# Shaping a minibinder for a Nitrososphaerota mobilization protein

A phenylalanine in a loop marks this site on the target, a mobilization protein from Nitrososphaerota, and side chains from the starting binder crowd around it. The rest of the site is largely helical, with a hydrophobic middle and charged edges. All the complexes here are models, and every binding outcome is a prediction drawn from them, not a measurement.

Target sequence, possibly a single domain: MTAPVIPKSKKSITLEKEIEVKIRKIQARLIEKTDKSWSMSMVLNMLVTGGLLYTKKMSRSDWQKIRNTIEQKTVSFDDSLITDFVKKIGES

Starting design, an 84-residue minibinder with three helices: SLSIKQTGIIIGGGAFFAYLLLIIAVKNSGEESKETKEKVEKIKEKLKELLKNAKKKLEKKYGPENEEVKEVVVVFEVIEEEIN

This is the structural model for those sequences.
């Protein structure tokens, strides 16, 4: 597969350190197992593409739950949204 | 219908995204109870099972020797390893 000639926007983003470490581990293992170049941007685009496609099927209420999960630090663990998301992946 | 690579990106990316949401939810909740840890492990196992089933479906549909299937299977395996 050839890389398209598409203008790319260079943006600065801040990632939580734990998330960055996990993404870099996947990058390193992909390079190792495929013996091919994998950039961090390629891994990030895969993550975002997969997440966006499954989240398109989500209601406004589901989006509120995601925001609460990301932002709230004192709320008890609520796995319902994640369980529903996993179910949708399995149905594809 | 989706191509083999599109299927791989969607399922692999989705599974990894769900895993990251799980990690964030655990960290932000601050709960370390036995019940919470058991729920986390069950979700991890469900995600790993989804990746294994997707591998089987692709191999059954297109053959395990298909080069695109092989590439996608590697992606699924790498993500499964990270979920562990």
């Amino acid at each position: 597969m050839t890389a398209p000639v598409i203008p790319k926007s260079k943006k600065s983003i801040t990632l939580e350190k734990e998330i960055e470490v996990k993404i870099r581990k996947i990058q390193a293992r992909l390079i190792e197992k495929t013996d091919k170049s994998w950039s961090m941007s390629m891994v990030l685009n895969m993550l975002v593409t997969g997440g966006l496609l499954y989240t398109k099927k989500m209601s406004r209420s589901d989006w509120q739950k995601i925001r609460n999960t990301i932002e709230q630090k004192t709320v008890s663990f609520d796995d319902s949204l994640i369980t529903d998301f996993v179910k949708k992946i399995g149905e594809s | 219908s989706l191509s083999i690579k599109q299927t791989g990106i969607i399922i692999g990316g989705g599974a990894f995204f769900a895993y990251l949401l799980l990690i964030i939810a655990v960290k932000n909740s601050g709960e370390e109870s036995k019940e919470t840890k058991e729920k986390v492990e069950k979700i991890k196992e469900k995600l790993k099972e989804l990746l294994k089933n997707a591998k089987k479906k692709l191999e059954k549909k297109y053959g395990p020797e298909n080069e695109e299937v092989k590439e996608v299977v590697v992606v699924f395996e790498v993500i499964e390893e990270e979920i562990n």

Mutations always refer to the binder, and each candidate is built on the current lead, initially this starting design.

## Around the target's F77 loop

The first candidate is S29->G/T36->N. Binder S29 lies against target S76 and F77, and T36 also meets F77. If both mutations are made, binding is likely to be comparable, so the lead stays. G29 only grazes F77 and binder E31 loses its hydrogen bond to that residue's backbone, but N36 keeps contact. This rim seems tolerant.

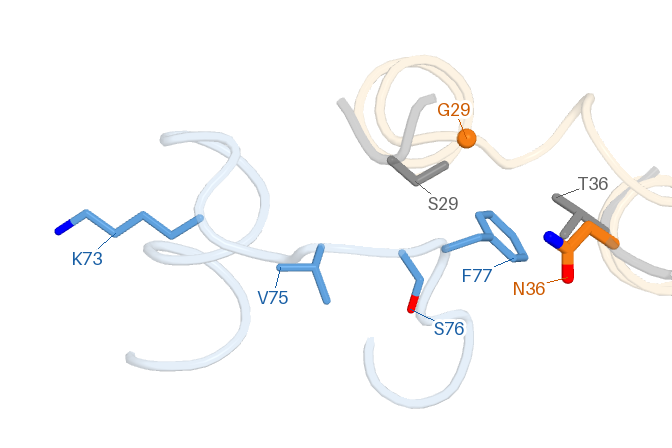
S29->G/T36->N near target S76 and F77, with old side chains gray, new ones orange and target residues blue. Each close-up shows one of several predicted models, with close polar atoms joined by dashes; only those that persist from model to model count as bonds in the text.

L22->Q changes a helix 1 leucine resting on target F77 and I82. The model suggests that it leaves affinity far lower than before, and no reliable pose emerges. An amide between these hydrophobic residues would probably give up water without finding hydrogen-bond partners.

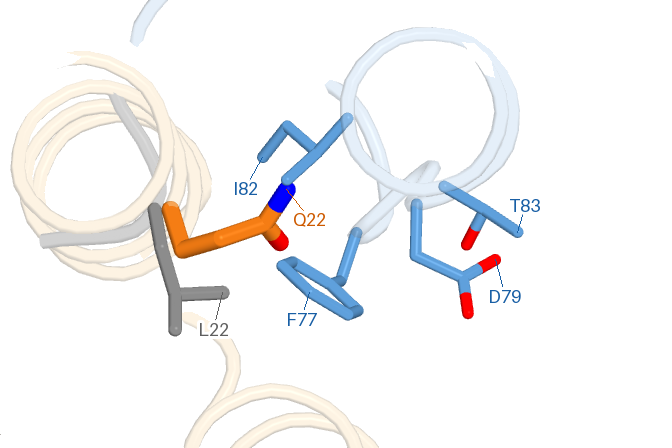
L22->Q, laid onto the earlier design's pose, beside target F77 and I82.

In I24->L/E31->D, the old isoleucine touches target I19, while the glutamate touches S76 and F77 and hydrogen-bonds to the F77 backbone. This form is predicted to perform better than the current lead and replaces it. L24 still meets I19, D31 keeps only the F77 packing, and binder K27 loses its salt bridge to target E18. These contacts don't explain the gain.

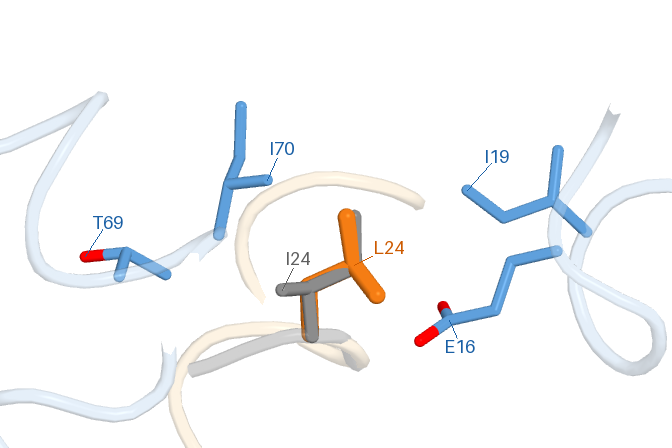
I24->L beside target E16, I19, T69 and I70.

## The central face and the target's C-terminal end

L21->A/V75->G trims a leucine that contacts target I82 and F85 and a helix 3 valine that contacts W38 and M46. Once both are introduced, the binder is expected to bind much more weakly. A21 hardly reaches target I82, and G75 just brushes L30. Lost hydrophobic burial is the likely cost, and glycine may also loosen the helix.

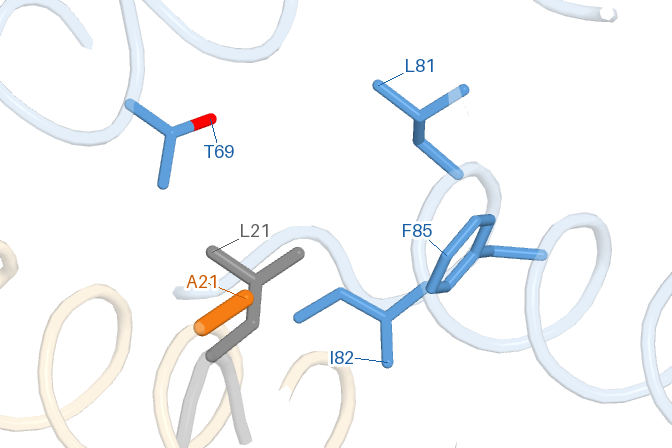
L21->A near target I82 and F85.

Next is L50->R/V74->A. Binder L50 covers target V86, I89 and G90, while V74 sits against K33 and T34. Per the model, binding moves upward, and this becomes the lead. R50 retains I89 and hydrogen-bonds to the target K87 backbone, A74 retains K33, and the bridge from binder K27 to target E18 returns. Either mutation could be responsible.

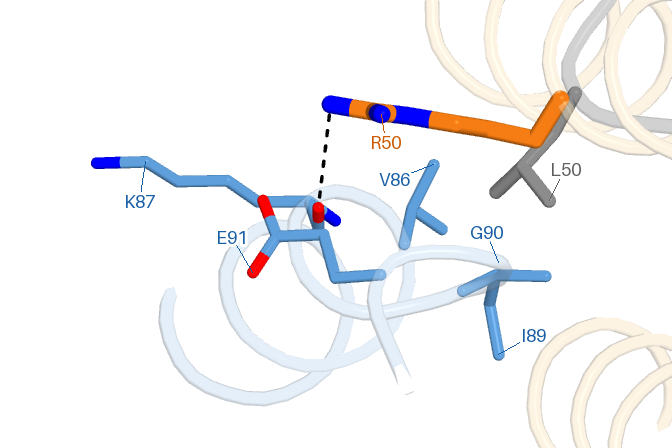
L50->R beside target V86, K87, I89 and G90.

G14->P/A15->L/F16->W/N28->Y alters helix 1. G14 skims target G50, Y54 and I89, and A15 skims I89. F16 contacts I23, I26 and L47, and N28 hydrogen-bonds to the T69 backbone and touches Q72. The predicted hold on the target is much looser. P14 and L15 press closer, W16 trades target I23 for K22, and Y28 hydrogen-bonds to E16 instead. A mid-helix proline is a natural suspect, though the added bulk could also hurt.

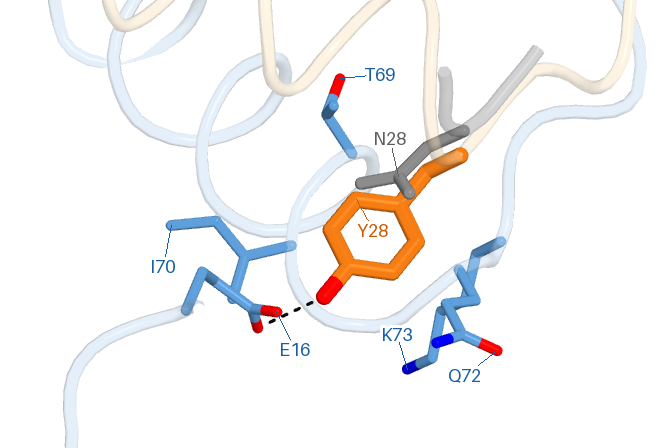
N28->Y among target E16, T69, I70 and Q72.

I11->L/L47->P replaces binder residues touching target G90 and V86, respectively. If this pair goes in, binding is likely to be far poorer, and the model cannot place the binder with confidence. Proline lacks the backbone NH a helix needs, so it plausibly disrupts helix 2, although I11->L is not tested alone.

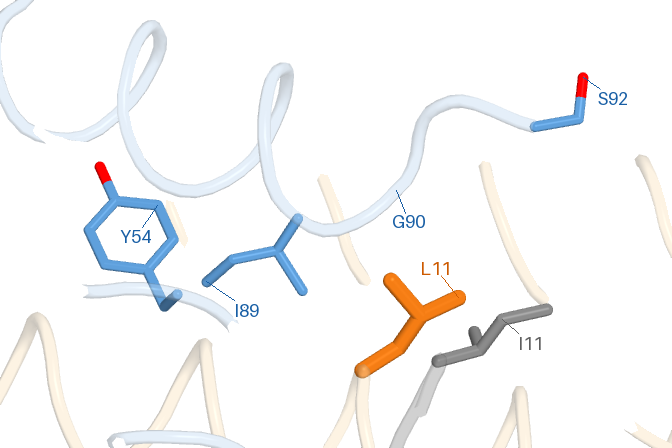
I11->L near target Y54, I89, G90 and S92.

R50->V removes the arginine that touches target I89 and bonds to the K87 backbone. The model suggests affinity ends up higher than before, making this the new lead. V50 sits on target I89 and G90, and binder I11 shifts from G90 to S92. A compact hydrophobe apparently suits this spot well enough to outweigh the lost hydrogen bond.

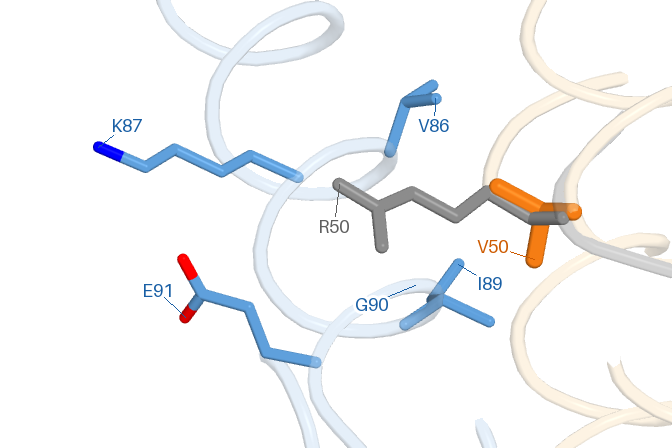
R50->V beside target K87, I89 and G90.

L47->E puts a charge where the binder's leucine meets target V86. This form is predicted to perform worse than the current lead. E47 still reaches V86 but gains no polar partner, so the cost probably comes from a carboxylate in hydrophobic surroundings.

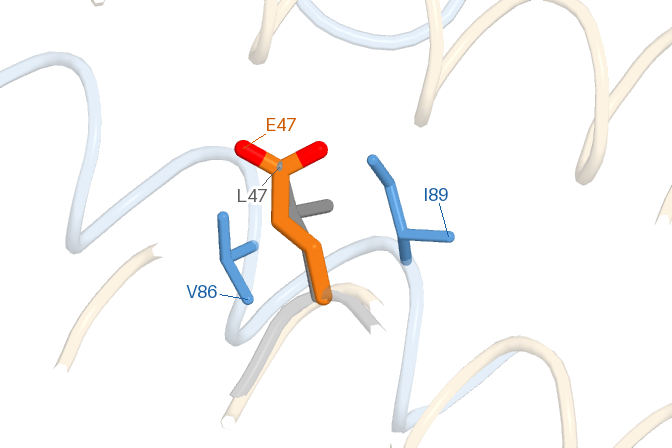
L47->E near target V86 and I89.

## Helix 1 and the flanking helices

Now take I11->K/F17->M/E81->F/E82->K. Binder I11 touches target S92, and F17 spans L47, G51, T55 and F85. E81 forms salt bridges with target R29 and K33, and E82 with K22 and K25. With these mutations, the design becomes a much weaker binder in the model. K11 gains hydrogen bonds to the target's tail, but M17 loses T55 and those salt bridges disappear. Placing K82 beside target lysines probably adds repulsion.

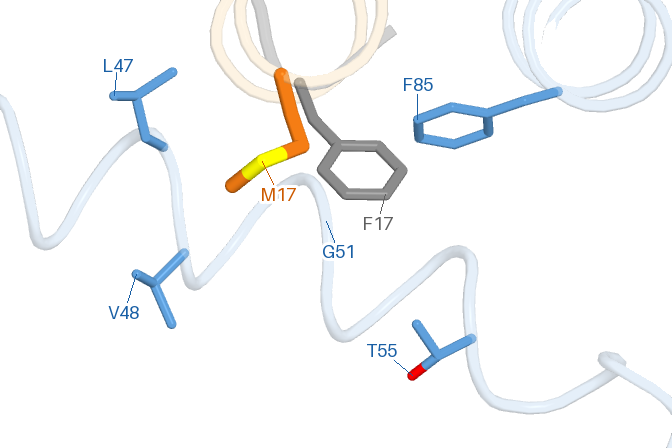
F17->M among target L47, G51, T55 and F85.

G13->S/L22->I changes a glycine lightly touching target M46, L47 and G50, plus the leucine on F77 and I82. Per the model, binding moves sharply downward. S13 hydrogen-bonds to the M46 backbone, yet binder F16 and L20 lose contacts and I22 no longer reaches target F77. Serine may crowd a close approach, or isoleucine may have the wrong shape.

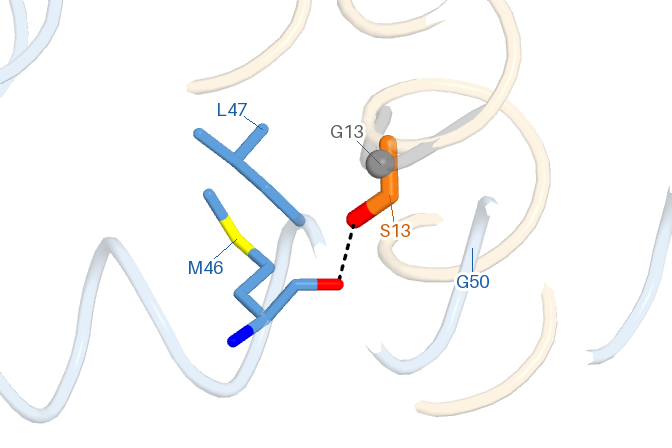
G13->S facing target M46, L47 and G50.

The pair F16->W/N28->F enlarges the phenylalanine on target I23, I26 and L47 and replaces the asparagine bonded to the T69 backbone and Q72. The computed grip is far looser. W16 keeps the same partners, while F28 lies on T69, I70 and Q72 without hydrogen bonds. Losing those bonds and crowding position 16 are both plausible causes.

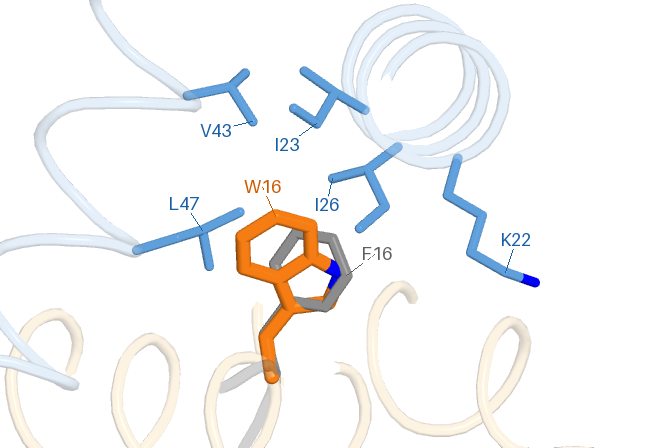
F16->W beside target I23, I26 and L47.

In I9->L/F16->L/A18->V/V72->A, binder I9 starts on target M46 and T49, and F16 on I23, I26 and L47. A18 only grazes I82, F85, V86 and I89, and V72 has no lasting target contact. If all four are made, binding is likely to be better, and they carry forward. V18 now sits firmly on F85 and I89, while L9 gives up T49 and L16 gives up I23. Redistributing bulk may seat helix 1 better, but no mutation is isolated.

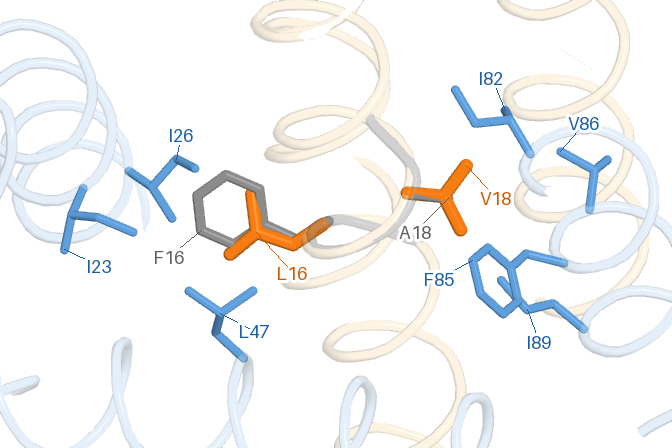
F16->L and A18->V near target I26, L47, F85 and I89.

A15->I/D31->E/E41->K/L47->K involves lightly engaged positions: A15 brushes target I89, L47 brushes V86, and D31 and E41 make no consistent contact. The model suggests affinity falls far below the current lead's, with no dependable pose. A charge at binder 47 could again be costly, as could a branched side chain at 15.

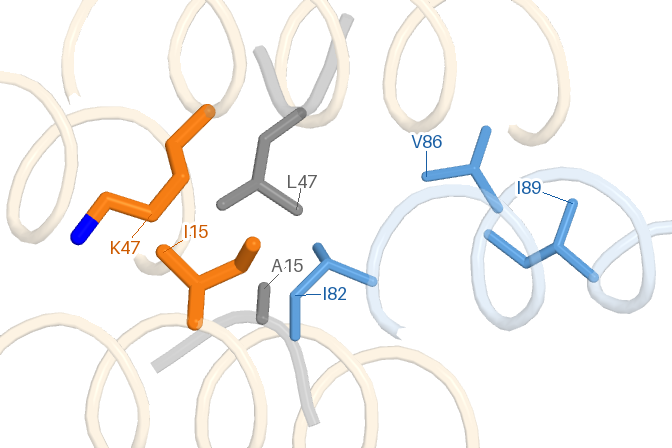
A15->I and L47->K near target I82, V86 and I89.

V18->A/V50->L restores two starting residues in place of valines touching target F85 and I89, and I89 and G90, respectively. This form is expected to perform worse than the current lead. L50 adds a V86 contact, but A18 merely grazes its neighbors. That fits a useful role for V18, although leucine may also be less suitable at 50.

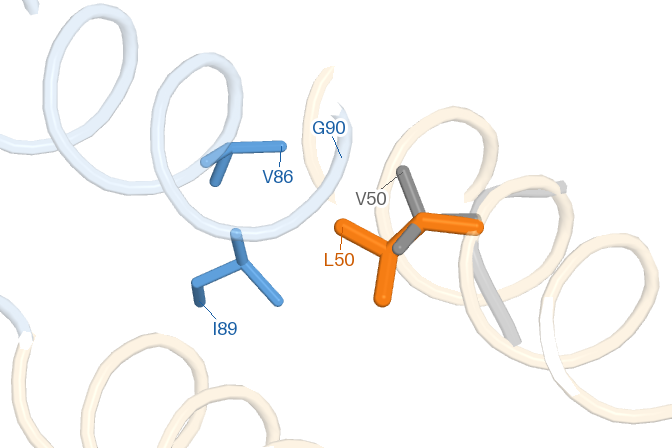
V50->L against target V86, I89 and G90.

L22->A shortens the binder side chain on target F77 and I82. Once it is introduced, predicted binding is weaker. A22 keeps I82 but loses F77, as isoleucine did. Together with the glutamine result, this suggests the position needs both leucine's reach and its nonpolar character.

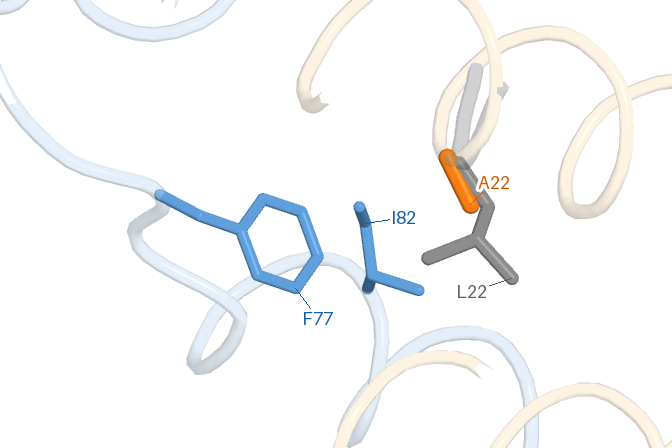
L22->A beside target F77 and I82.

G13->F/L21->M/K27->M/S29->Y replaces the glycine skimming target M46, L47 and G50, the leucine on I66, I82 and F85, the lysine bridging to E18 and the serine on F77. Per the model, binding drops steeply, and the pose shifts. F13 reaches target W38 and V43, M21 loses steady contact, M27 touches E18 without a bridge, and Y29 moves to I70 and K73. The ring at 13 may wedge helix 1 out of place.

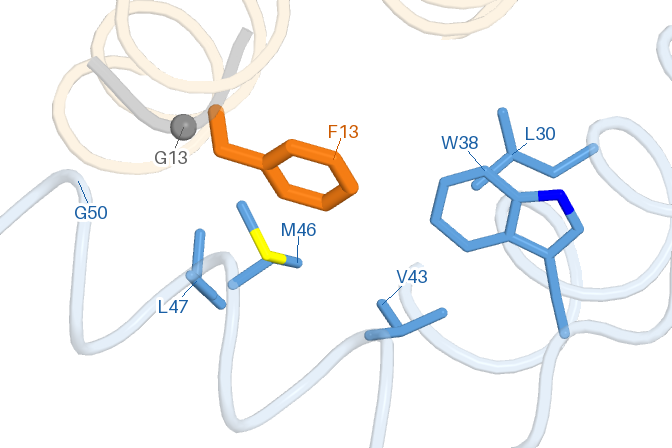
G13->F among target W38, V43, M46 and L47.

## The interface rim

L9->R/A15->Q/L24->A/E71->D changes binder residues that meet target M46, I89 (lightly), I19 and W38, in that order. The modelled hold is much looser. R9 stays on M46, Q15 presses on I89, and D71 forms a salt bridge with K36, but both A24 and binder L20 lose I19. Uncovering I19 and placing polar groups against hydrophobes probably outweigh the new bridge.

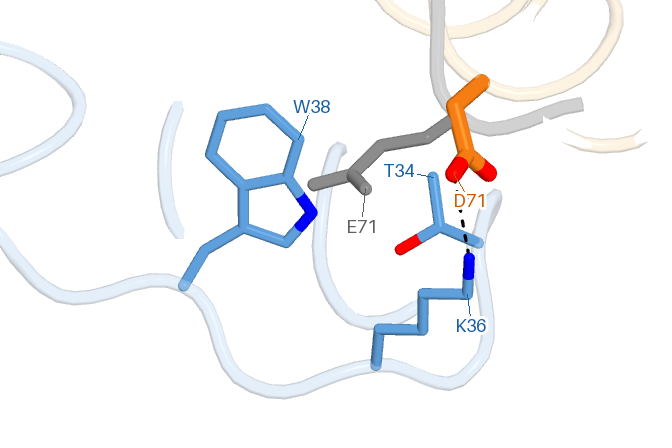
E71->D near target T34, K36 and W38.

E81->D shortens the binder glutamate paired with target R29 and K33. If it is made, binding is likely to be comparable, and the lead is kept. D81 bridges only to R29, suggesting that this acid's length matters little.

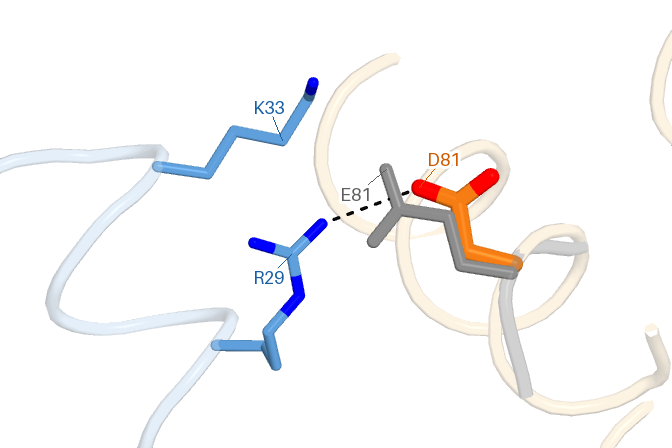
E81->D beside target R29 and K33.

## What the target wants

The best design overall carries I9->L/F16->L/A18->V/I24->L/E31->D/L50->V/V72->A/V74->A. It is predicted to bind far better than the start, with a confidently modelled interface.

Final sequence: SLSIKQTGLIIGGGALFVYLLLILAVKNSGDESKETKEKVEKIKEKLKEVLKNAKKKLEKKYGPENEEVKEAVAVFEVIEEEIN

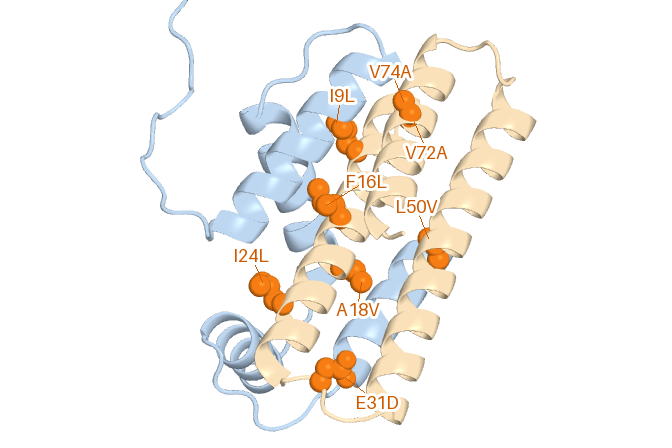
The whole final complex, with the target pale blue, the binder pale orange and side chains that differ from the start as orange spheres.

The predictions favor a closely fitted hydrophobic face on binder helix 1. The clearest case is L22, spanning target F77 and I82. Evidence from combined mutations also supports binder F17, V18 and L21 around target F85, L16 on I26 and L47, and L24 on I19. On the other helices, the models favor valine at 50 against target I89 and G90, leucine over a charged residue at 47, and probably V75 against W38 and M46.

At the edges, they favor keeping binder N28 for hydrogen bonds to target T69 and Q72, and acids at 81 and 82 facing the target's arginine and lysines, with aspartate acceptable at 81.

Binder positions 13 to 15 appear best left small. The predictions also argue against helix prolines, tryptophan at 16 combined with an aromatic at 28, and polar groups on the hydrophobic face, even when a candidate gains a hydrogen bond or salt bridge elsewhere.